Designing a nanobody against a Pectobacterium VOC family protein

The target is a VOC family protein from Pectobacterium, possibly a single domain of it, with this sequence: MNSPATQGVHHIGLVVSALEESSYFFTSLLGWKEVKRKEDYPAIFVSDGTVMLTLWQVQTSEPVPFDRKNNVGLHHLAIKIDNKAVLFKLFEKLSAHNINIEFAPSLINDGPAMHMMCYEPSGIRIEFYWSGQ

The site lies mostly on strands and loops, where lysines mix with nonpolar side chains. The binder is a nanobody that starts as: QVQLVETGGGSVQAGDSLTLSCAASERISSINLLGWYRQVPGKEREPVAALFLYTDSTNYADSVEGRFTISRDNAKNTMYLRMSSLKPEDTAVYYCAALKEVREDIFEWYWGQGTQVTVSS

Folding the sequences together gives this model.
């Protein structure tokens, strides 16, 4: 049996157009914490204790928007949710904070897995995925 | 580079308390994130508690909130997990971990060997 040369994702770097608002999404809304902040780029690094995201302010005043259909790159980022109740509670919280919800928690096929999809403040497509157990 | 050694595991009864220690080979004040994770055989390792040194803040898993407390002693280069009101569901191998910036913008994870906690009903 062949073993993979890699051991998963170490971290993901994202270019964001609204750095403080994108950081707020992960920290205040998702409960992640800042690991480091760079004032000169600027950039903010955040983690939930399992994965780290590095958020980098786009370096132009006229950024090309996130567009999964026309831009080669990220289609979405899927983040694990530990249980069903957390998924629904998160949906209510994100809705209350006017986060752009693409779709509310719904079954994946016949379930039991469920997911939801939204866009964080810089327009990057984020999925929250509960595997059903 | 960073070496972590857990101690304090053992067998206890439901409702008991237990404190885990994690000794680090370098100053923990220079580490970006210190955390406790646990793994039950056949399941993925899951986060339990984390201390974020940049913001001096903590995260806890929902299943342990209010019962477990993460803390540190910089002078002893040691992180702790105080576990109270233990349940059989807390039975697992507990690992300490550190996320450290090893060069500008380059981070590495370091893990201990694990310590067994067994909680009998």
């Amino acid at each position: 049996m062949n073993s993979p040369a890699t051991q998963g994702v170490h971290h993901i770097g994202l270019v964001v157009s609204a750095l403080e608002e994108s950081s707020y999404f992960f920290t205040s809304l998702l409960g992640w914490k800042e690991v480091k902040r760079k004032e000169d780029y600027p950039a903010i690094f955040v983690s939930d204790g399992t994965v780290m995201l590095t958020l980098w302010q786009v370096q132009t005043s006229e950024p090309v928007p996130f567009d999964r259909k026309n831009n080669v790159g990220l289609h979405h980022l899927a983040i694990k949710i530990d249980n069903k109740a957390v998924l629904f509670k998160l949906f209510e919280k994100l809705s209350a904070h006017n986060i752009n919800i693409e779709f509310a928690p719904s079954l994946i096929n016949d379930g039991p897995a469920m997911h939801m999809m939204c866009y964080e403040p810089s327009g990057i497509r984020i999925e929250f995925y509960w595997s059903g157990q | 580079q960073v070496q972590l050694v857990e101690t304090g595991g053992g067998s206890v009864q439901a409702g008991d308390s237990l404190t885990l220690s994690c000794a680090a080979s370098e100053r923990i004040s220079s580490i970006n994130l210190l955390g406790w994770y646990r793994q039950v055989p056949g399941k993925e390792r899951e986060p339990v508690a984390a201390l974020f040194l940049y913001t001096d803040s903590t995260n806890y898993a929902d299943s342990v909130e209010g019962r477990f407390t993460i803390s540190r002693d910089n002078a002893k280069n040691t992180m702790y997990l105080r576990m109270s009101s233990l349940k059989p569901e807390d039975t697992a191998v507990y690992y300490c971990a550190a996320l450290k910036e090893v060069r500008e913008d380059i981070f590495e994870w370091y893990w201990g060997q694990g310590t067994q906690v067994t909680v009998s009903s």

Structures and outcomes alike come from a model's predictions here, and none is measured. Numbering is sequential along each chain and follows no antibody scheme.

At the start, the binder's CDR2 loop lies along the target strand from Lys33 to Arg37, while CDR3 pairs acidic side chains with target Lys36 and Lys38. The framework reaches target Gly49 and Lys80. Each trial makes changes to the parent, meaning the best design so far, and is compared with it.

Q: What happens with N32W in CDR1 and F52D in CDR2?

A: Computed binding drops sharply, and the model finds no reliable pose. In the parent, Asn32 rests on target Val35, and Phe52 covers target Lys33, Val35 and Ser47. Tryptophan may crowd this patch, or aspartate may leave it uncovered, but the effects cannot be separated.

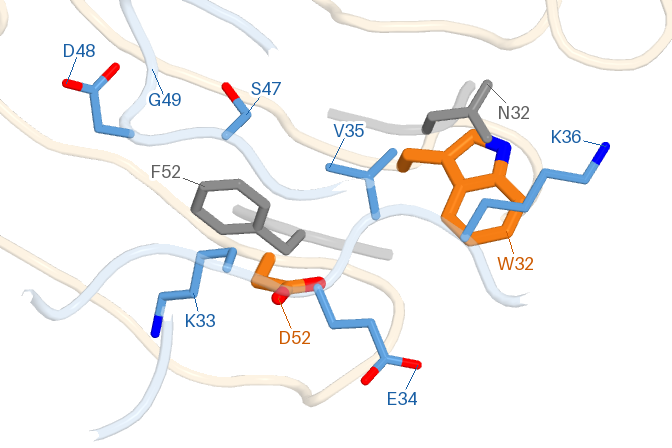
F52D and N32W near target Lys33, Val35 and Ser47, with old side chains gray, new ones orange and target residues blue. These views use one predicted model apiece and draw its polar contacts as dashes; the description keeps to bonds found in a majority of the models.

Q: How does N59Y in CDR2 fare with F107Q in CDR3?

A: The pair is predicted to be very damaging and leaves the pose uncertain. Binder Asn59 normally hydrogen bonds to the backbone of target Gly31, while binder Phe107 nestles among target Val35, Lys36, Phe45 and Met52. Tyrosine may be too long for that bond, and glutamine too polar for that largely hydrophobic patch.

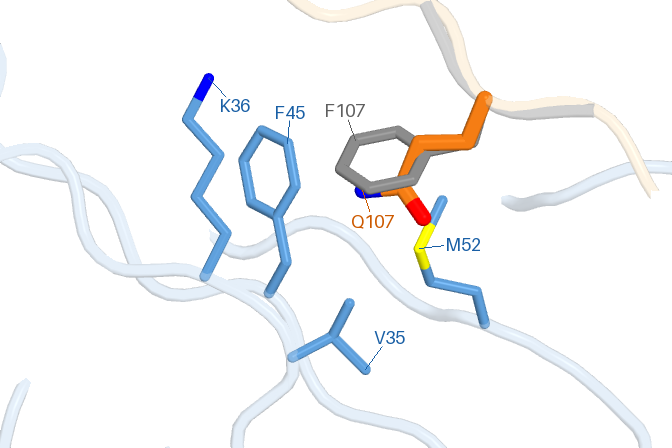
F107Q, laid onto the parent's pose, with target Val35, Lys36, Phe45 and Met52.

Q: What about L33Y in CDR1 with Y54E in CDR2?

A: This variant underperforms badly in silico and cannot be placed with confidence. The parent's Leu33 only grazes target Ser47 and Gly49, whereas its Tyr54 lies along target Glu34 through Arg37. Glutamate gives up that broad ring and may repel target Glu34, and the new tyrosine may lack room.

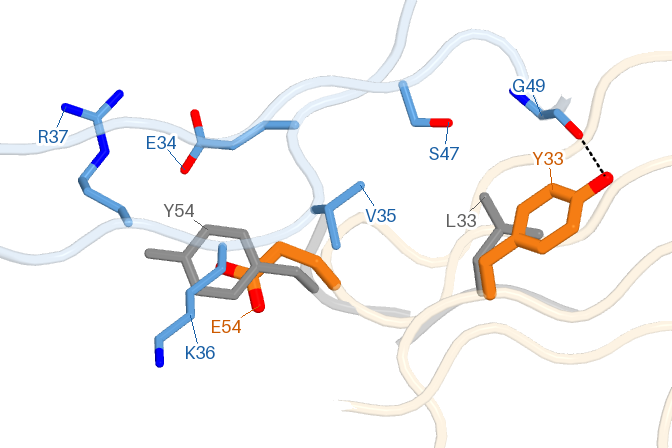
Y54E and L33Y with target Glu34 through Arg37, Ser47 and Gly49.

Q: What do L33F in CDR1 and F52Y in CDR2 do?

A: The design is predicted to bind far worse, with no dependable pose to inspect. Binder Leu33 and Phe52 both sit near target Ser47 in the parent, so enlarging them together may overfill a shared space.

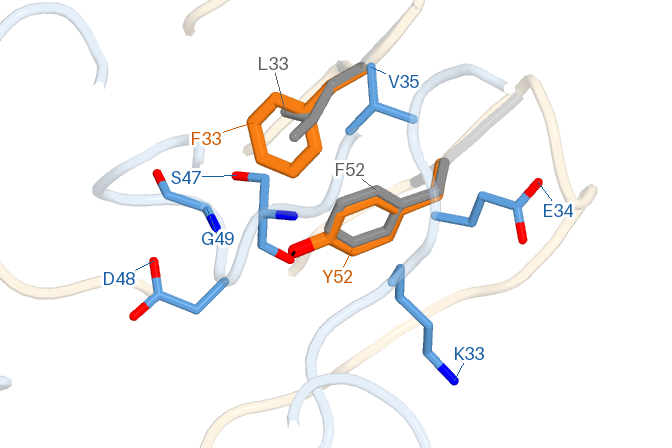
F52Y and L33F around target Lys33, Val35, Ser47 and Gly49.

Q: What if F52D is paired with E101D in CDR3?

A: By the model, binding becomes much less likely, and the pose is unresolved. The binder loses the ring that covers target Lys33, Val35 and Ser47, and shortening its Glu101 may strain a salt bridge to target Lys36. Both variants carrying F52D fare badly, which casts suspicion on that change without isolating it.

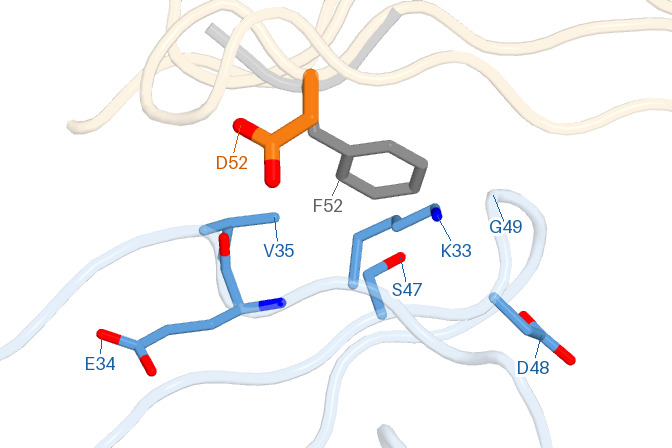
F52D beside target Lys33, Val35, Ser47 and Asp48.

Q: How does F52Y do alongside F107E in CDR3?

A: Computed binding falls steeply, and no convincing complex forms. Position 52 stays aromatic, but the binder's ring against target Phe45 and Met52 becomes a charged group. Burying a carboxylate there is probably costly, even with target Lys36 nearby.

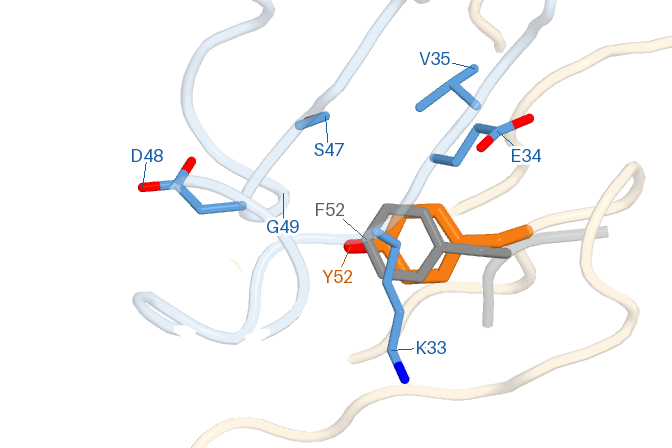
F52Y beside target Lys33, Val35, Ser47 and Gly49.

Q: What follows from T55S in CDR2 and D105E in CDR3?

A: The variant is predicted to bind worse. Binder Thr55 rests on target Glu34, which the smaller serine hardly reaches. Binder Asp105 bridges target Lys36 and Lys38; glutamate keeps only the Lys38 bridge and touches target Trp56 instead of Phe45. Binder Phe107 also loses target Val35. Side chain length seems to matter even when the chemistry is conserved.

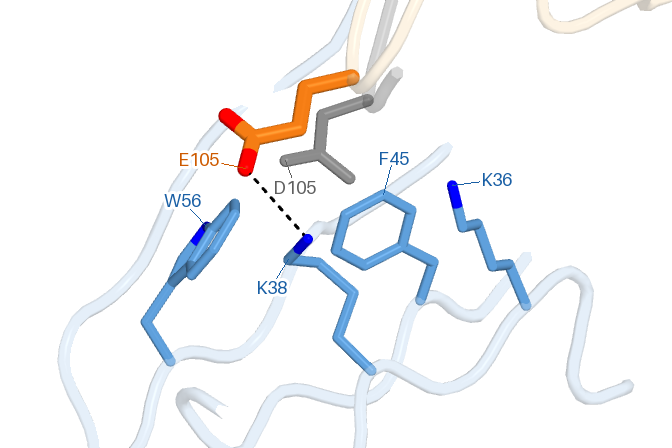
D105E among target Lys36, Lys38, Phe45 and Trp56.

Q: What if the CDR2 rings trade places, through F52Y and Y54F?

A: The swap is predicted to be tolerated, with no clear gain, so the parent stays. Binder Tyr52 keeps the old packing and adds a hydrogen bond to the backbone of target Gly49. Binder Phe54 holds target Glu34, Val35 and Arg37 but loses Lys36. Since tyrosine can fit at 52, its earlier partners, L33F and F107E, look the likelier causes of those losses.

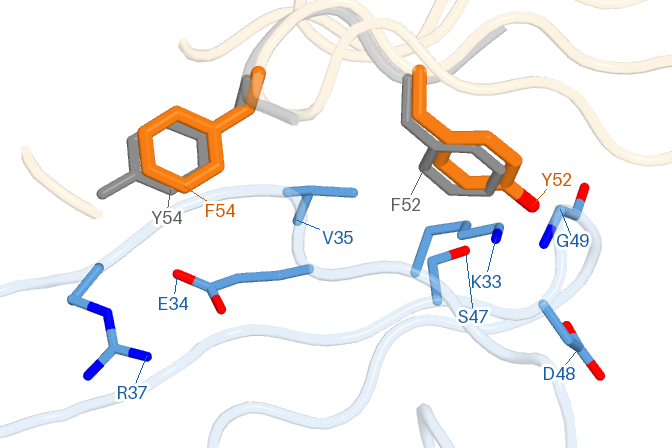
F52Y and Y54F with target Lys33, Glu34, Val35, Arg37 and Gly49.

Q: What comes of F52E and T58Q, both in CDR2?

A: They underperform severely in silico, yielding no trustworthy pose. The parent's Thr58 merely brushes target Lys33, so losing the well-packed Phe52 is the more plausible cause. A nearby target lysine apparently does not make an acid a substitute for the ring.

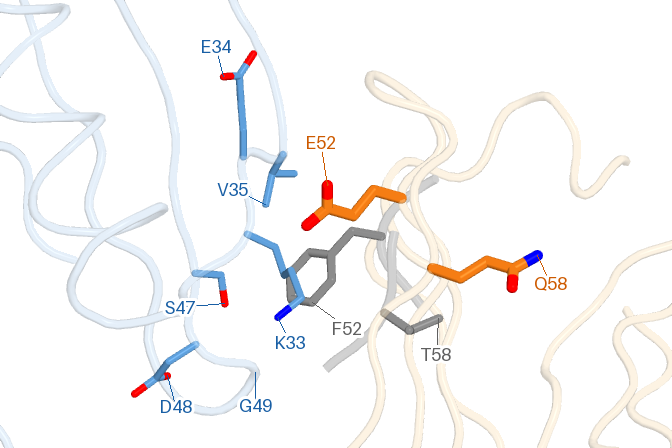
F52E and T58Q near target Lys33, Val35 and Ser47.

Q: How do N32M in CDR1 and E104T in CDR3 fare?

A: Predicted binding is far worse, and the binder's placement is uncertain. Threonine cannot make the salt bridge that binder Glu104 forms with target Lys38, and methionine may be too long where binder Asn32 meets target Val35. Either could contribute.

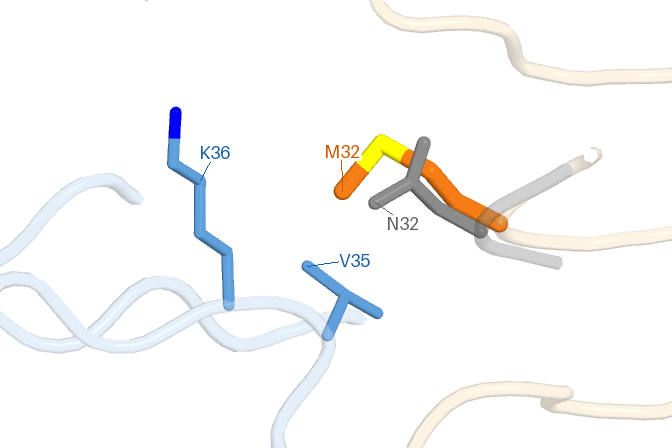
N32M next to target Val35 and Lys36.

Q: What is the effect of T55V in CDR2 with R103A in CDR3?

A: Computed binding goes up, and both changes enter the parent. Binder Val55 lies against target Glu34 as threonine does, with a methyl replacing the hydroxyl. Binder Tyr54 gains a hydrogen bond to the backbone of target Arg37. Position 103 has no lasting target contact either way, though removing its positive charge may suit a lysine-rich site. Neither change can take sole credit.

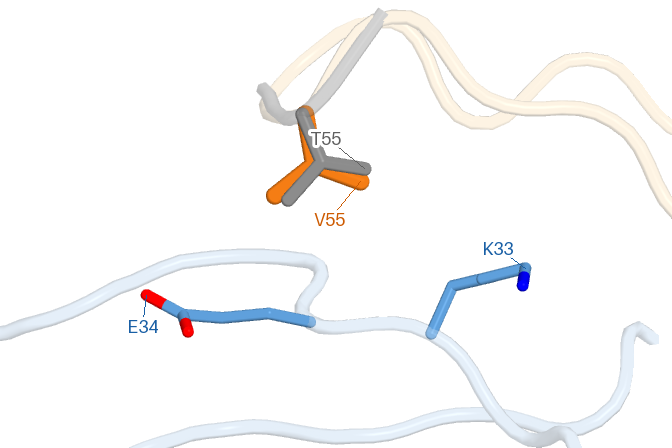
T55V beside target Lys33 and Glu34.

Q: What do Y54D and S57W do in CDR2?

A: They are predicted to be highly damaging, and no settled pose emerges. Aspartate removes the binder's ring along target Glu34 through Arg37. Tryptophan adds considerable bulk where the parent's small Ser57 hydrogen bonds to target Lys33. Both plausibly disturb the loop's fit against the strand.

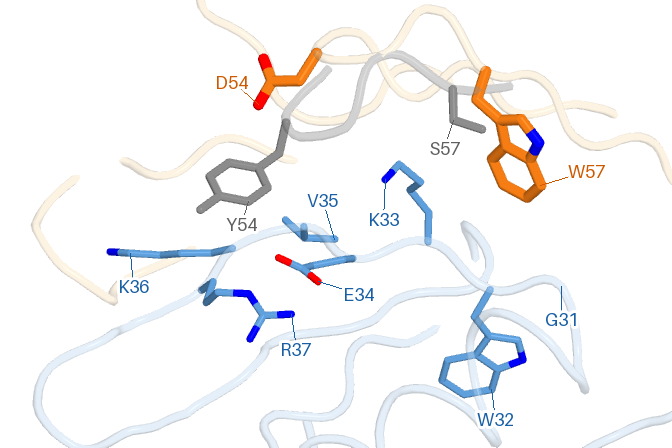
Y54D and S57W along target Gly31 through Arg37.

Q: And S57D with T58I in the same loop?

A: This design outperforms the parent in silico and replaces it. Binder Asp57 turns the hydrogen bond with target Lys33 into a salt bridge, while Ile58, like threonine, only skims that lysine. Binder Asn32 and Phe107 lose their packing against target Val35. The charge pair is the likeliest source of the gain, although it is not tested alone.

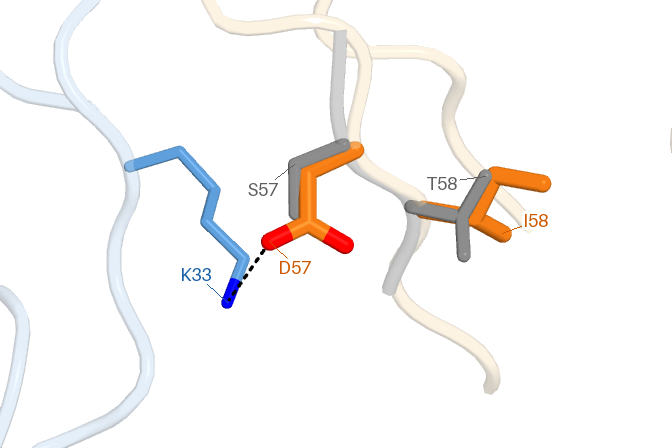
S57D and T58I beside target Lys33.

Q: What happens with F52H and Y54N in CDR2?

A: The model rates binding as much less likely. Binder Phe52 touches target Lys33, Val35, Ser47 and Asp48, of which histidine keeps only Lys33. Binder Asn54 hydrogen bonds to the backbone of target Val35 but gives up tyrosine's packing and its bond to target Arg37. Binder Asn32 and Phe107 settle back onto target Val35, with Asn32 losing a hydrogen bond there. Smaller polar groups seem unable to replace the broad rings.

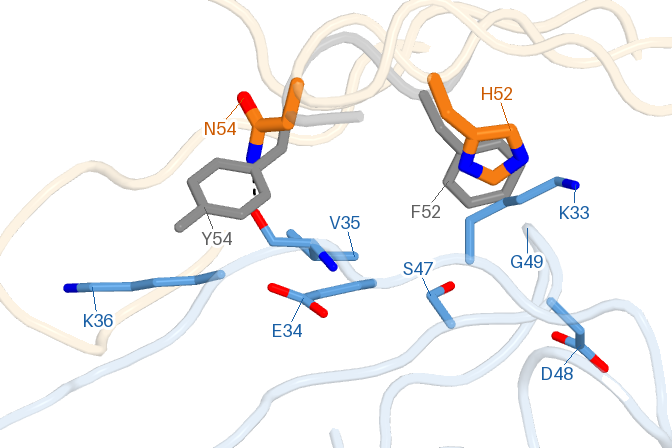
F52H and Y54N with target Lys33 through Lys36, Ser47 and Asp48.

Q: How do F52I and N59Q, also in CDR2, turn out?

A: Computed binding goes far down, with no credible pose. Isoleucine is hydrophobic, but its branched shape may not reproduce the flat ring over target Lys33 and Ser47. Glutamine's extra carbon may also misplace the amide that bonds to the backbone of target Gly31.

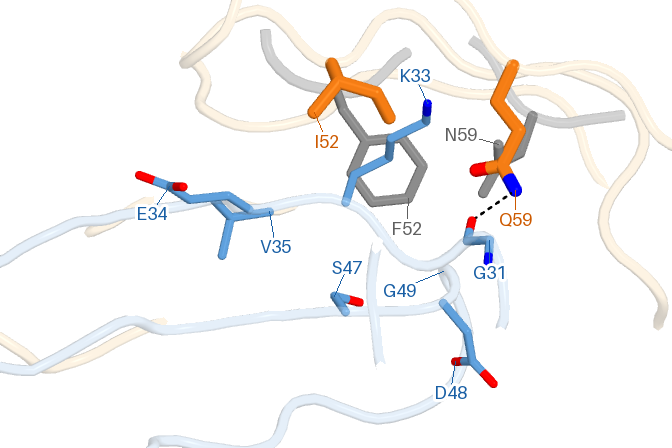
F52I and N59Q near target Gly31, Lys33, Val35 and Ser47.

Q: What about I31F in CDR1 with I106S in CDR3?

A: Predicted binding is essentially unchanged, and the parent is kept. Neither position touches the target consistently, before or after, which may explain the tolerance. Binder Tyr54 loses its hydrogen bond to target Arg37 at no evident cost.

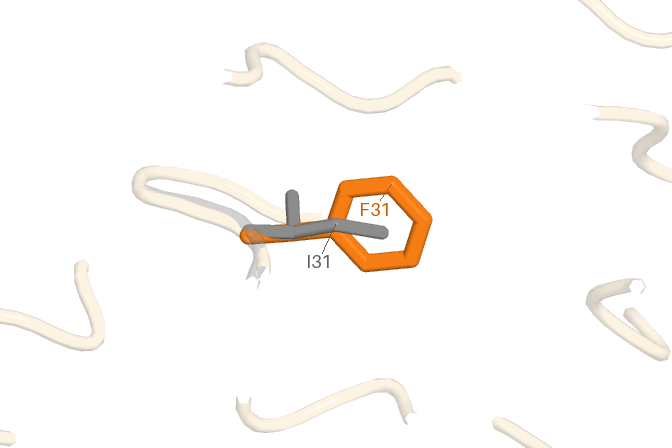
I31F, with no target residue close enough to be drawn.

Q: What if V55T and D57S restore two starting residues in CDR2?

A: The variant underperforms in silico, so Val55 and Asp57 stay. Binder Thr55 still meets target Glu34, but Ser57 touches target Lys33 without a salt bridge. Binder Phe52 loses target Asp48 and binder Tyr54 its bond to target Arg37, although some packing on target Val35 returns. With Ile58 and Ala103 held constant in the binder, this supports a contribution from Val55, Asp57 or both.

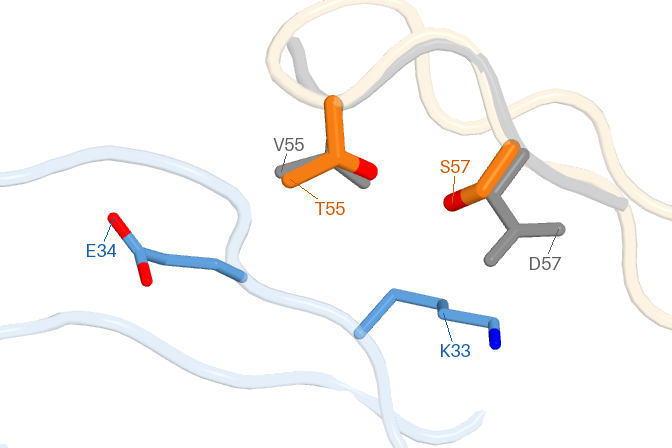
V55T and D57S beside target Lys33 and Glu34.

Q: What do N32S and L33I do in CDR1?

A: The design is predicted to bind better and becomes the parent. Binder Ser32 gives up asparagine's hydrogen bond to the backbone of target Val35 and scarcely touches it. Binder Ile33 now presses on that valine, whereas leucine only grazes target Ser47 and Gly49. Binder Phe52 gains target Gly49, while binder Tyr54 loses its bond to target Arg37. Closer nonpolar packing may outweigh the lost hydrogen bonds.

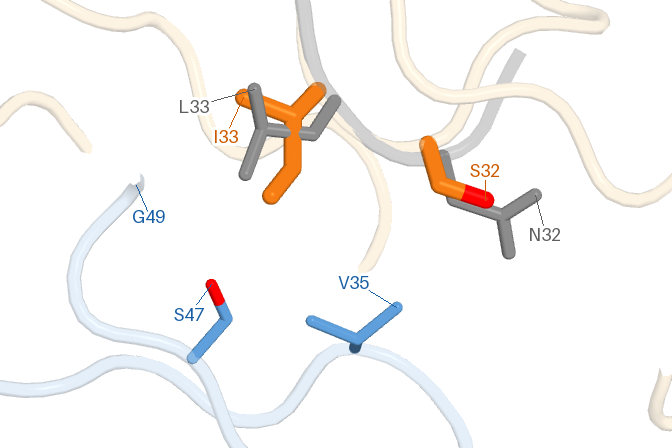
L33I and N32S with target Val35, Ser47 and Gly49.

The best design overall carries N32S, L33I, T55V, S57D, T58I and R103A. It is predicted to bind far better than the start, with a confidently modelled interface. Its sequence is: QVQLVETGGGSVQAGDSLTLSCAASERISSISILGWYRQVPGKEREPVAALFLYVDDINYADSVEGRFTISRDNAKNTMYLRMSSLKPEDTAVYYCAALKEVAEDIFEWYWGQGTQVTVSS

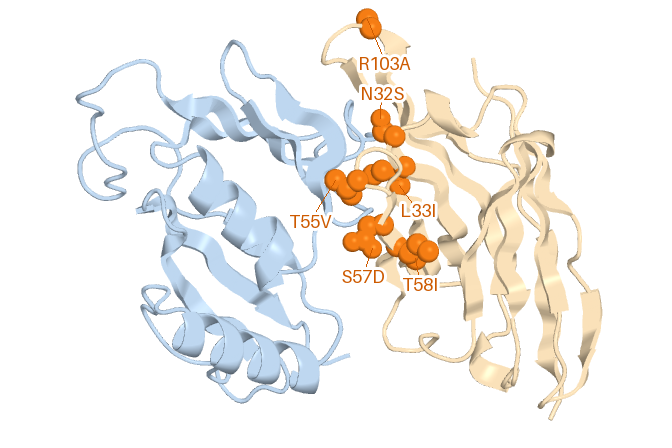
The final complex, with the target pale blue, the binder pale orange and side chains that differ from the start as orange spheres.

The predictions favor aromatic rings at binder positions 52 and 54, covering the target strand from Lys33 to Lys36 and the stretch from Ser47 to Gly49. Phenylalanine and tyrosine serve in either order. Around them, the favored binder has a small Ser32 beside a branched Ile33 on target Val35, Val55 against target Glu34, and Asp57 paired with target Lys33. These gains all come from paired changes, so individual shares remain uncertain.

The predictions also favor keeping the binder's Asn59 at the backbone of target Gly31, its Phe107 against target Phe45 and Met52, and its acidic Glu101, Glu104 and Asp105 facing target Lys36 and Lys38. Binder Tyr37 and Trp109 at target Gly49, and binder Glu44 at target Lys80, remain in the interface but are never varied.

By the model, the things to avoid are acids or smaller side chains in place of the interface rings, extra bulk at binder positions 32 and 33, and changes to the length or charge of the contacting CDR3 acids. Negative charge appears to help where it reaches a target lysine while leaving the aromatic packing intact.